Interviewer: The target is a DUF1795 domain-containing protein from Flavobacterium.

Its sequence is: MKQKIFYTLLICFNLSFAQERFESKTFGFSIDIPEGWVIDNGDDVTIVPPDTILSEAEKDDLFKDGYLVSLVHSIKPHNRIYPHMTFSMVLNIIDDFDIFKKEVTSGLKKVDYYDNFKILVEPTEIIINNNKYLYLIMTYTTENSDQVIRNTVYLTRYKKYVYQMEFLDIPSEDDYSKLYSELIKTVKIE

The starting minibinder is: MRVVVFDDDGNLVINQQILEYKIADFIIEYLRQQGPKRILRKLDGVIRELKDVDELERVFEEFLS

The predicted pose of the binder on its target:
């Protein structure tokens, strides 16, 4: 009797410590935070038009709830590339998905600020949990390394926003593609 | 350090992690070709407005050094 009750309580207790989530209530975005990953409390910059009027709450919102959130697996090394996830959104100004895909593809081909930039997977439609995404993969190197950096990007439109989810890794050191493909399935946009 | 830039029409045009000098230099060059901007930095929970693009360039240089 006591031993069975103990195992039952242990099982229930373990279930109560299941997966953490990042949530932006302002933008209706949420995603699981994997074990061993934390929110990157960064040093962040936002640049806005000169006539922008911002209350203190609106200034906080520029940094808190959706333009910049990052998750990192380890202590962020000073001035080094490291695996991370970034979630952001922009205004959705395109109603047609095929036009949206063409504009994303055109913009991607104009990228010129990375070394050895390549489009490994051109923007393509995929379906995740009955939601339509654009999916693409780009690679590049830095001036200080021959290591290939991979950025896997998912874009989805919902109401007023395009939600951009970037998953960066360095496959030769730590291949997170499986973790990232599982994490995108935990995204909720409402 | 992540940098987000809105153009004068309010469109998000840059959303980048500052990983190396080349990316920082691209952002600075872009901003120098634009008109005046408001530049806000959040560091350790404190939001401060930077004076201009020259101050931002010094911030990038310090961060990357």
């Amino acid at each position: 009797m006591k031993q069975k009750i103990f195992y039952t309580l242990l099982i229930c207790f373990n279930l109560s410590f299941a997966q953490e989530r990042f949530e932006s209530k302002t933008f209706g975005f949420s995603i699981d935070i994997p074990e061993g990953w934390v929110i990157d409390n960064g040093d962040d910059v936002t640049i806005v038009p000169p006539d922008t009027i911002l209350s203190e709450a609106e200034k906080d919102d520029l940094f808190k709830d959706g333009y910049l959130v990052s998750l990192v697996h380890s202590i962020k090394p000073h001035n080094r590339i490291y695996p991370h996830m970034t979630f952001s959104m922009v205004l959705n100004i395109i109603d047609d998905f095929d036009i949206f895909k063409k504009e994303v593809t055109s913009g991607l081909k104009k990228v010129d600020y990375y070394d050895n930039f390549k489009i490994l997977v051109e923007p393509t439609e995929i379906i995740i949990n009955n939601n339509k995404y654009l999916y693409l993969i780009m690679t590049y190197t830095t001036e200080n390394s021959d290591q290939v950096i991979r950025n896997t990007v998912y874009l989805t439109r919902y109401k007023k926003y395009v939600y951009q989810m970037e998953f960066l890794d360095i496959p030769s050191e730590d291949d997170y593609s499986k973790l990232y493909s599982e994490l995108i399935k935990t995204v909720k946009i409402e | 350090m992540r940098v987000v830039v809105f153009d004068d029409d309010g469109n998000l045009v840059i959303n980048q992690q500052i990983l190396e000098y080349k990316i920082a230099d691209f952002i600075i060059e872009y901003l120098r070709q634009q008109g005046p901007k408001r530049i806000l930095r959040k560091l350790d929970g404190v939001i401060r407005e930077l004076k201009d693009v020259d101050e931002l360039e010094r911030v990038f240089e310090e961060f990357l050094s």

Designer: Every structure, gain, loss and neutral result here is computed rather than measured.

Interviewer: What happens when the binder changes valine 4 to arginine, asparagine 11 to tyrosine and leucine 12 to proline?

Designer: That is predicted to destabilize the complex greatly, so the starting design remains the reference. Val4 pairs its strand backbone with target Val45 and Ile47, loop residue Leu12 touches target Val90, and Asn11 has no steady partner. The variant cannot be placed reliably, leaving the cause open.

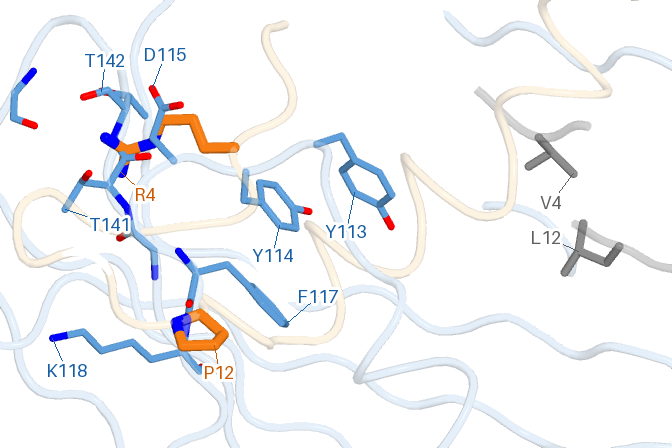
Valine 4 to arginine and leucine 12 to proline are overlaid on the earlier pose, with old side chains gray, new ones orange and target residues, including Tyr113, Tyr114 and Tyr140, blue. These views use one predicted model apiece and draw its polar contacts as dashes; the description keeps to bonds found in a majority of the models.

Interviewer: And leucine 12 to proline with arginine 41 to leucine and leucine 43 to lysine?

Designer: This set is predicted to be helpful and becomes the reference. Pro12 keeps target Val90, adds Gly66, Met89 and Tyr161, and makes a backbone hydrogen bond with Leu91. Its rigid ring may steady the loop. On the binder's third strand, Lys43 takes over Arg41's salt bridge to target Asp43.

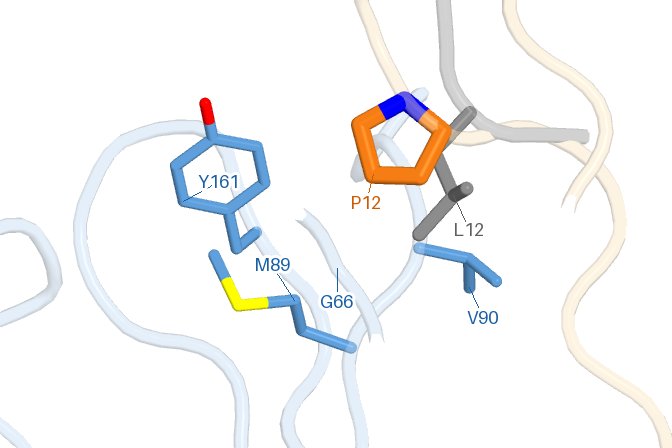
Leucine 12 to proline appears in the new pose beside target Gly66, Met89, Val90 and Tyr161.

Interviewer: What about arginine 38 to glutamate, leucine 41 to glutamate and lysine 43 to arginine?

Designer: They are predicted to be harmful and are dropped. Glu38 keeps the backbone pairing with target Val48 but loses arginine's contacts with Pro50 and Thr52. Glu41 rests against target Val45, and Arg43 lacks the salt bridge to Asp43. Extra negative charge may also suit this acidic target strand poorly.

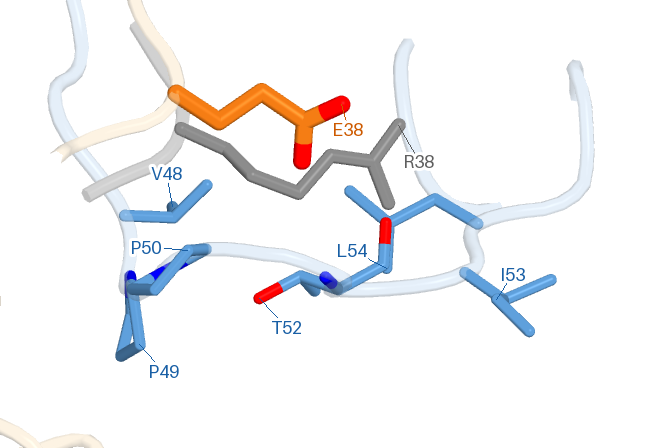
Arginine 38 to glutamate is shown with target Val48, Pro50 and Thr52.

Interviewer: How do proline 12 to isoleucine, lysine 37 to phenylalanine and isoleucine 47 to phenylalanine fare?

Designer: They are predicted to be very damaging, so the reference stands. Of proline's target partners, Ile12 retains only Val90. Phe47, on the fourth strand, keeps target Phe63 but loses Lys59 and Asp60, while loop residue Phe37 still meets target Ile47. The losses at binder positions 12 and 47 could both matter.

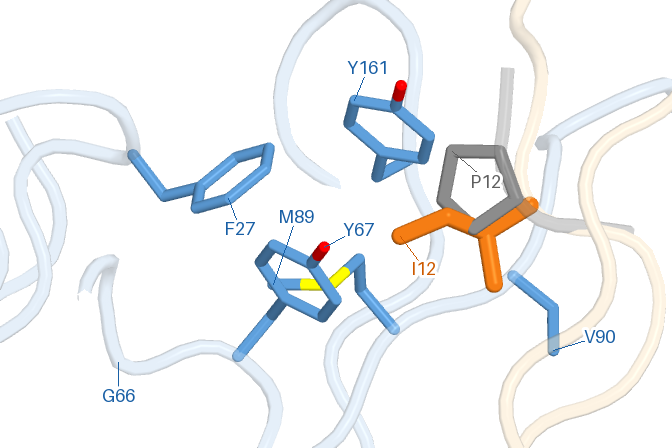
Proline 12 to isoleucine is shown with target Met89, Val90 and Tyr161.

Interviewer: And lysine 42 to tyrosine with lysine 43 to arginine?

Designer: The pair is predicted to destabilize the complex severely and is discarded. In the reference, Lys42 pairs with the backbone of target Asp44 and leans on Phe63, while Lys43 meets the charge of Asp43. No dependable arrangement emerges to show what changes.

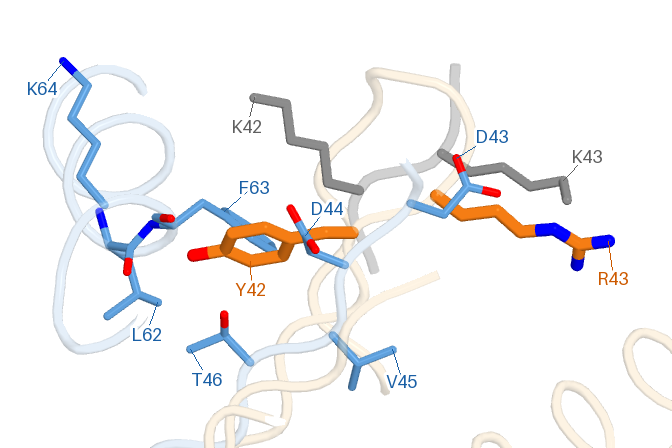
Lysine 42 to tyrosine and lysine 43 to arginine are overlaid on the earlier pose near target Asp43, Asp44 and Phe63.

Interviewer: What of asparagine 15 to serine and glutamate 20 to asparagine?

Designer: Together they are predicted to stabilize the complex, and both join the reference. On the second strand, the smaller Ser15 keeps a hydrogen bond to the backbone of target Met89, giving up Gly66 and Ser88. Loop position 20 trades contact with target Tyr114 for a hydrogen bond to the Tyr113 backbone. Removing its charge may help near target Asp115 and Glu143.

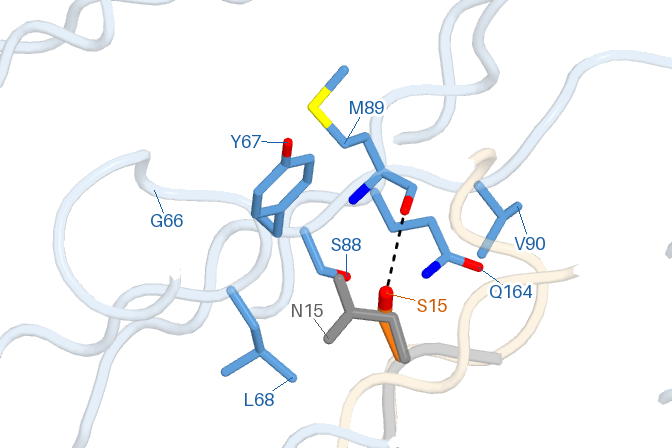
Asparagine 15 to serine is shown with target Gly66, Ser88 and Met89.

Interviewer: How about glutamine 17 to glutamate and leucine 40 to phenylalanine?

Designer: This variant is predicted to be very harmful and is set aside. Gln17 normally hydrogen-bonds to target His84 and Thr86, while Leu40 pairs with Thr46 and touches Phe63. A bulky ring might crowd that spot, but the variant's position is too uncertain to tell.

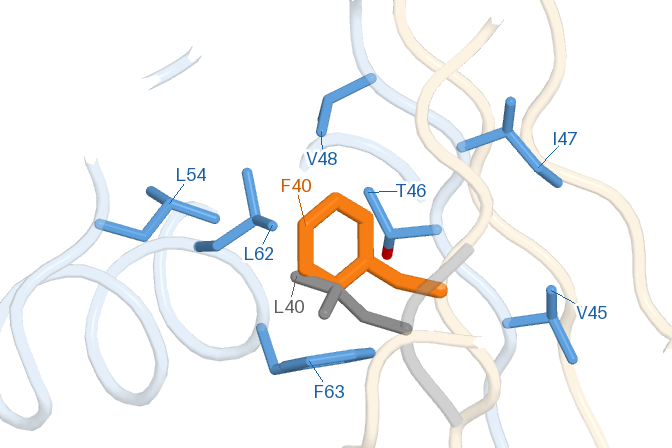
Leucine 40 to phenylalanine is overlaid on the earlier pose near target Thr46, Leu62 and Phe63.

Interviewer: And arginine 2 to tyrosine, isoleucine 14 to valine and lysine 42 to leucine?

Designer: They are predicted to be highly damaging, and none is kept. Arg2, on the first strand, forms salt bridges with target Asp40 and Asp44, which tyrosine cannot replace. Ile14 only grazes target Val90, and Lys42 lies against Phe63. Without a trustworthy structure, lost positive charge is only a plausible explanation.

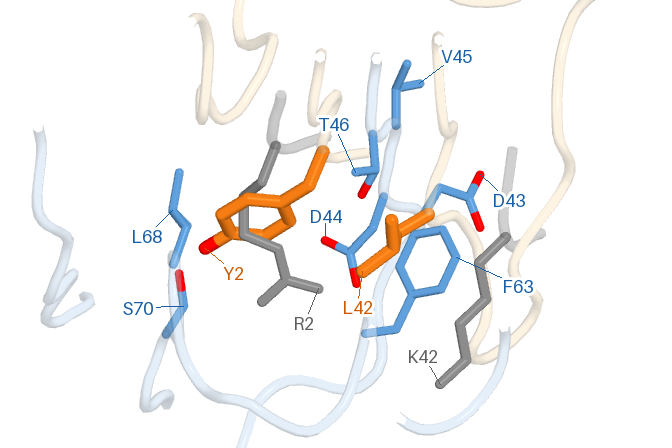
Arginine 2 to tyrosine and lysine 42 to leucine are overlaid on the earlier pose near target Asp44, Phe63 and Ser70.

Interviewer: What follows from arginine 38 to valine and leucine 40 to serine?

Designer: They are predicted to destabilize the complex, so the reference holds. Both keep their backbone pairing, but Val38 loses the hydrogen bond to target Thr52. Ser40 still touches target Phe63, though a small polar side chain probably covers that ring less well.

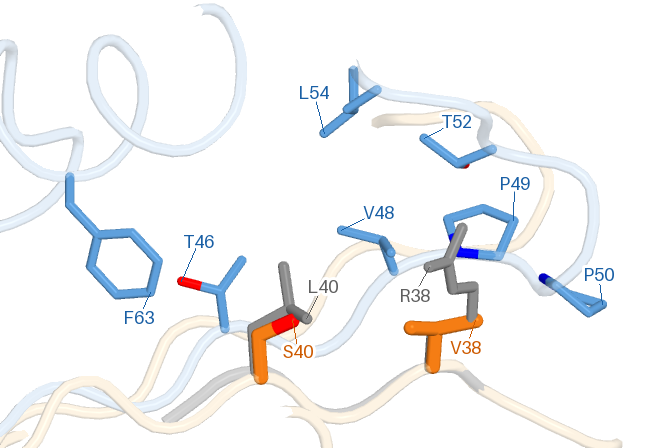
Arginine 38 to valine and leucine 40 to serine are shown with target Pro50, Thr52 and Phe63.

Interviewer: And arginine 2 to asparagine with proline 12 to tyrosine?

Designer: This pair is predicted to be very harmful and is dropped. Asparagine lacks Arg2's charge and reach toward the target aspartates, and tyrosine replaces the compact ring beside target Val90 and Tyr161. Either could matter, but the new contacts cannot be modelled reliably.

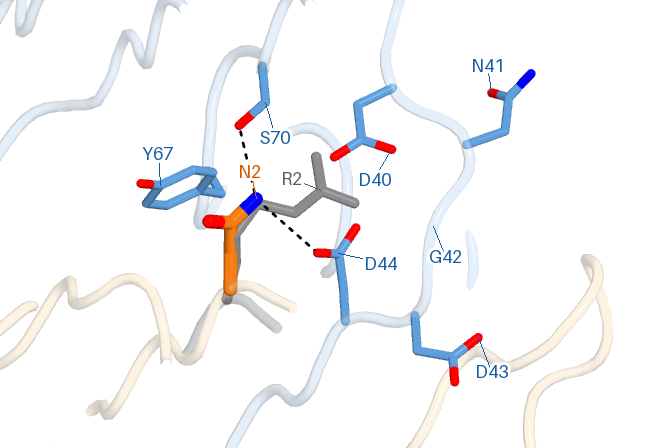
Arginine 2 to asparagine is shown with target Asp40, Asp44 and Ser70.

Interviewer: What about lysine 42 to asparagine and isoleucine 47 to valine?

Designer: Strong destabilization of the complex is predicted, so neither stays. Both substitutions shorten side chains that touch target Phe63, and binder Ile47 also reaches Lys59. Packing against that helix may suffer, although no clear binding arrangement confirms it.

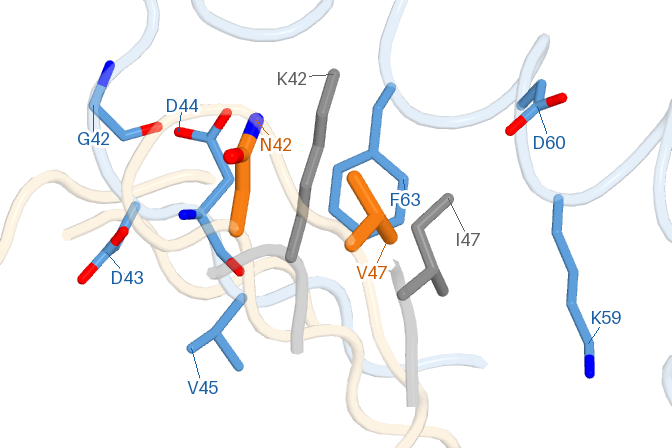
Isoleucine 47 to valine and lysine 42 to asparagine are overlaid on the earlier pose near target Asp44, Lys59 and Phe63.

Interviewer: And valine 5 to alanine, valine 13 to leucine and lysine 42 to glutamate?

Designer: These are predicted to be severely damaging and are discarded. Val5 rests on target Ile47, Val13 brushes Val90 and Leu91, and Lys42 pairs with Asp44. Alanine offers less hydrophobic surface and glutamate could repel the aspartates, but the variant's placement is unresolved.

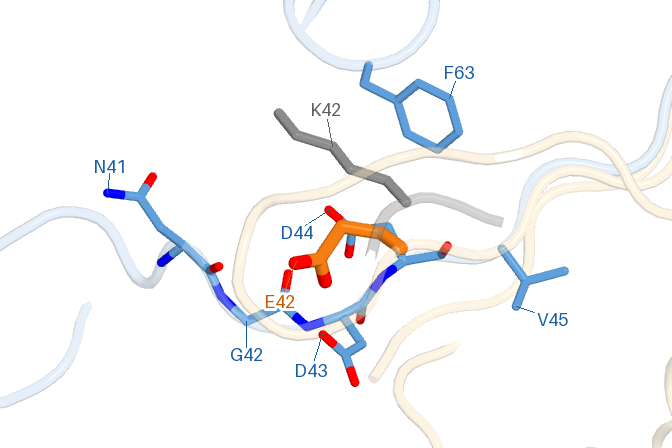
Lysine 42 to glutamate is overlaid on the earlier pose near target Asp43, Asp44 and Phe63.

Interviewer: How do lysine 22 to threonine and lysine 43 to arginine compare?

Designer: They are predicted to be tolerated, with no real gain, so the reference is unchanged. In the first helix, Thr22 still touches target Tyr113 but loses the hydrogen bond to the Asp112 backbone. Here Arg43 preserves the salt bridge to target Asp43.

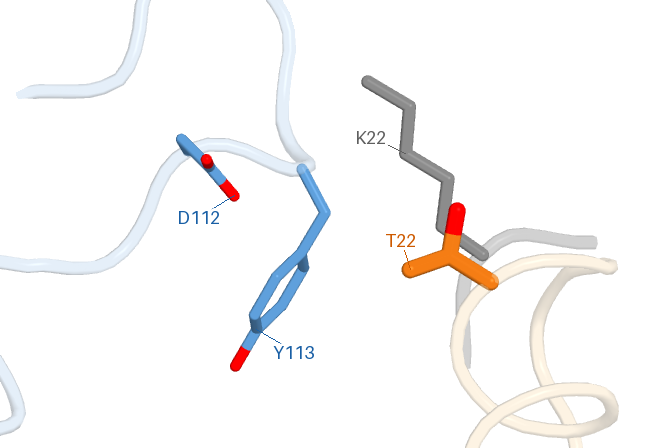
Lysine 22 to threonine is shown with target Asp112 and Tyr113.

Interviewer: What about proline 12 to leucine and serine 15 to asparagine?

Designer: Restoring these starting residues is predicted to be very harmful, so Pro12 and Ser15 stay. They hydrogen-bond to the target backbone at Leu91 and Met89, respectively. The variant has no convincing fit, so contacts cannot apportion the loss.

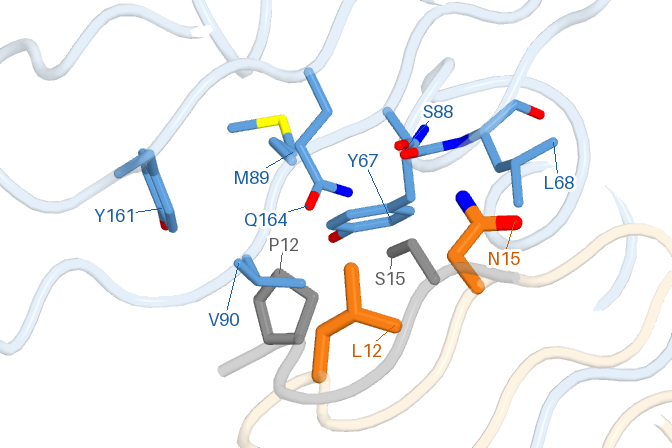
Serine 15 to asparagine and proline 12 to leucine are overlaid on the earlier pose near target Met89, Val90 and Tyr161.

Interviewer: And valine 4 to arginine with glutamine 17 to glutamate?

Designer: This variant is predicted to be advantageous and becomes the reference. Arg4 keeps valine's backbone pairing and its contacts with target Tyr67 and Leu68. Its long side chain adds packing and hydrogen bonds at target Thr46 and Leu62, which may explain the gain. Glu17 holds target His84 but loses Thr86. Both substitutions appear earlier in strongly disfavored variants, so a combination's result need not apply to each member.

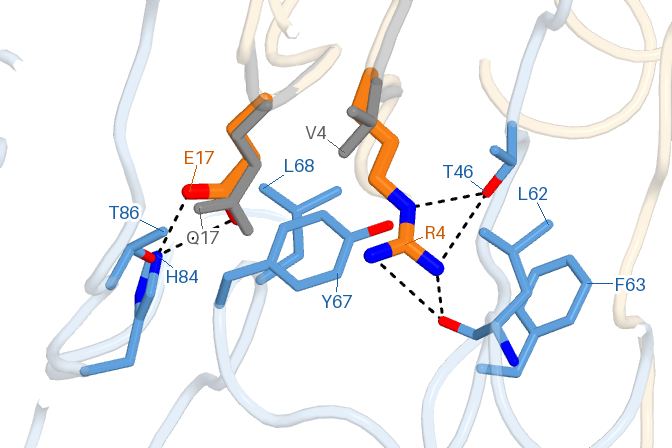
Valine 4 to arginine and glutamine 17 to glutamate are shown with target Thr46, Leu62, His84 and Thr86.

Interviewer: Which design comes out best?

Designer: This last reference, predicted to form a far more stable complex than the start. It carries Arg4, Pro12, Ser15, Glu17, Asn20, Leu41 and Lys43.

Its sequence is: MRVRVFDDDGNPVISQEILNYKIADFIIEYLRQQGPKRILLKKDGVIRELKDVDELERVFEEFLS

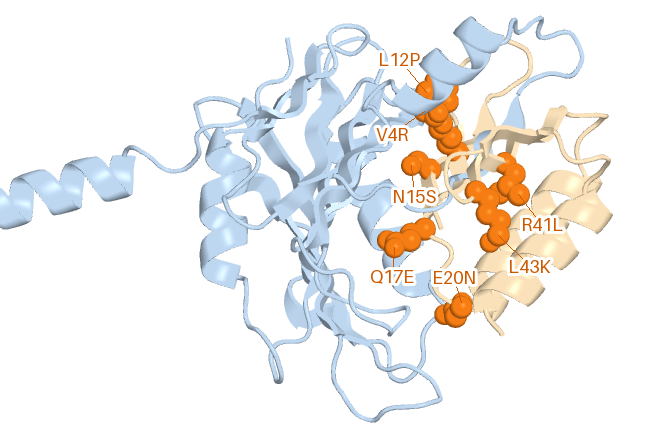
The final complex shows the target in pale blue and the binder in pale orange, with substituted side chains as orange spheres.

Interviewer: What does this target want from a binder?

Designer: The predictions favor two binder strands pairing with target Asp43 through Val48, with positive side chains at binder positions 2 and 43 facing the aspartates. They favor long hydrogen-bonding arginines at 4 and 38, proline at 12 against target Val90 and Tyr161, and neutral polar residues at 15 and 20. Binder Leu40, Lys42 and Ile47 supply aliphatic surface against target Phe63.

They disfavor variants that replace Arg2, Pro12, Arg38 or Lys42, resize positions 40 or 47, or put glutamate on the third strand. Because every variant combines substitutions, each single-position preference remains an inference.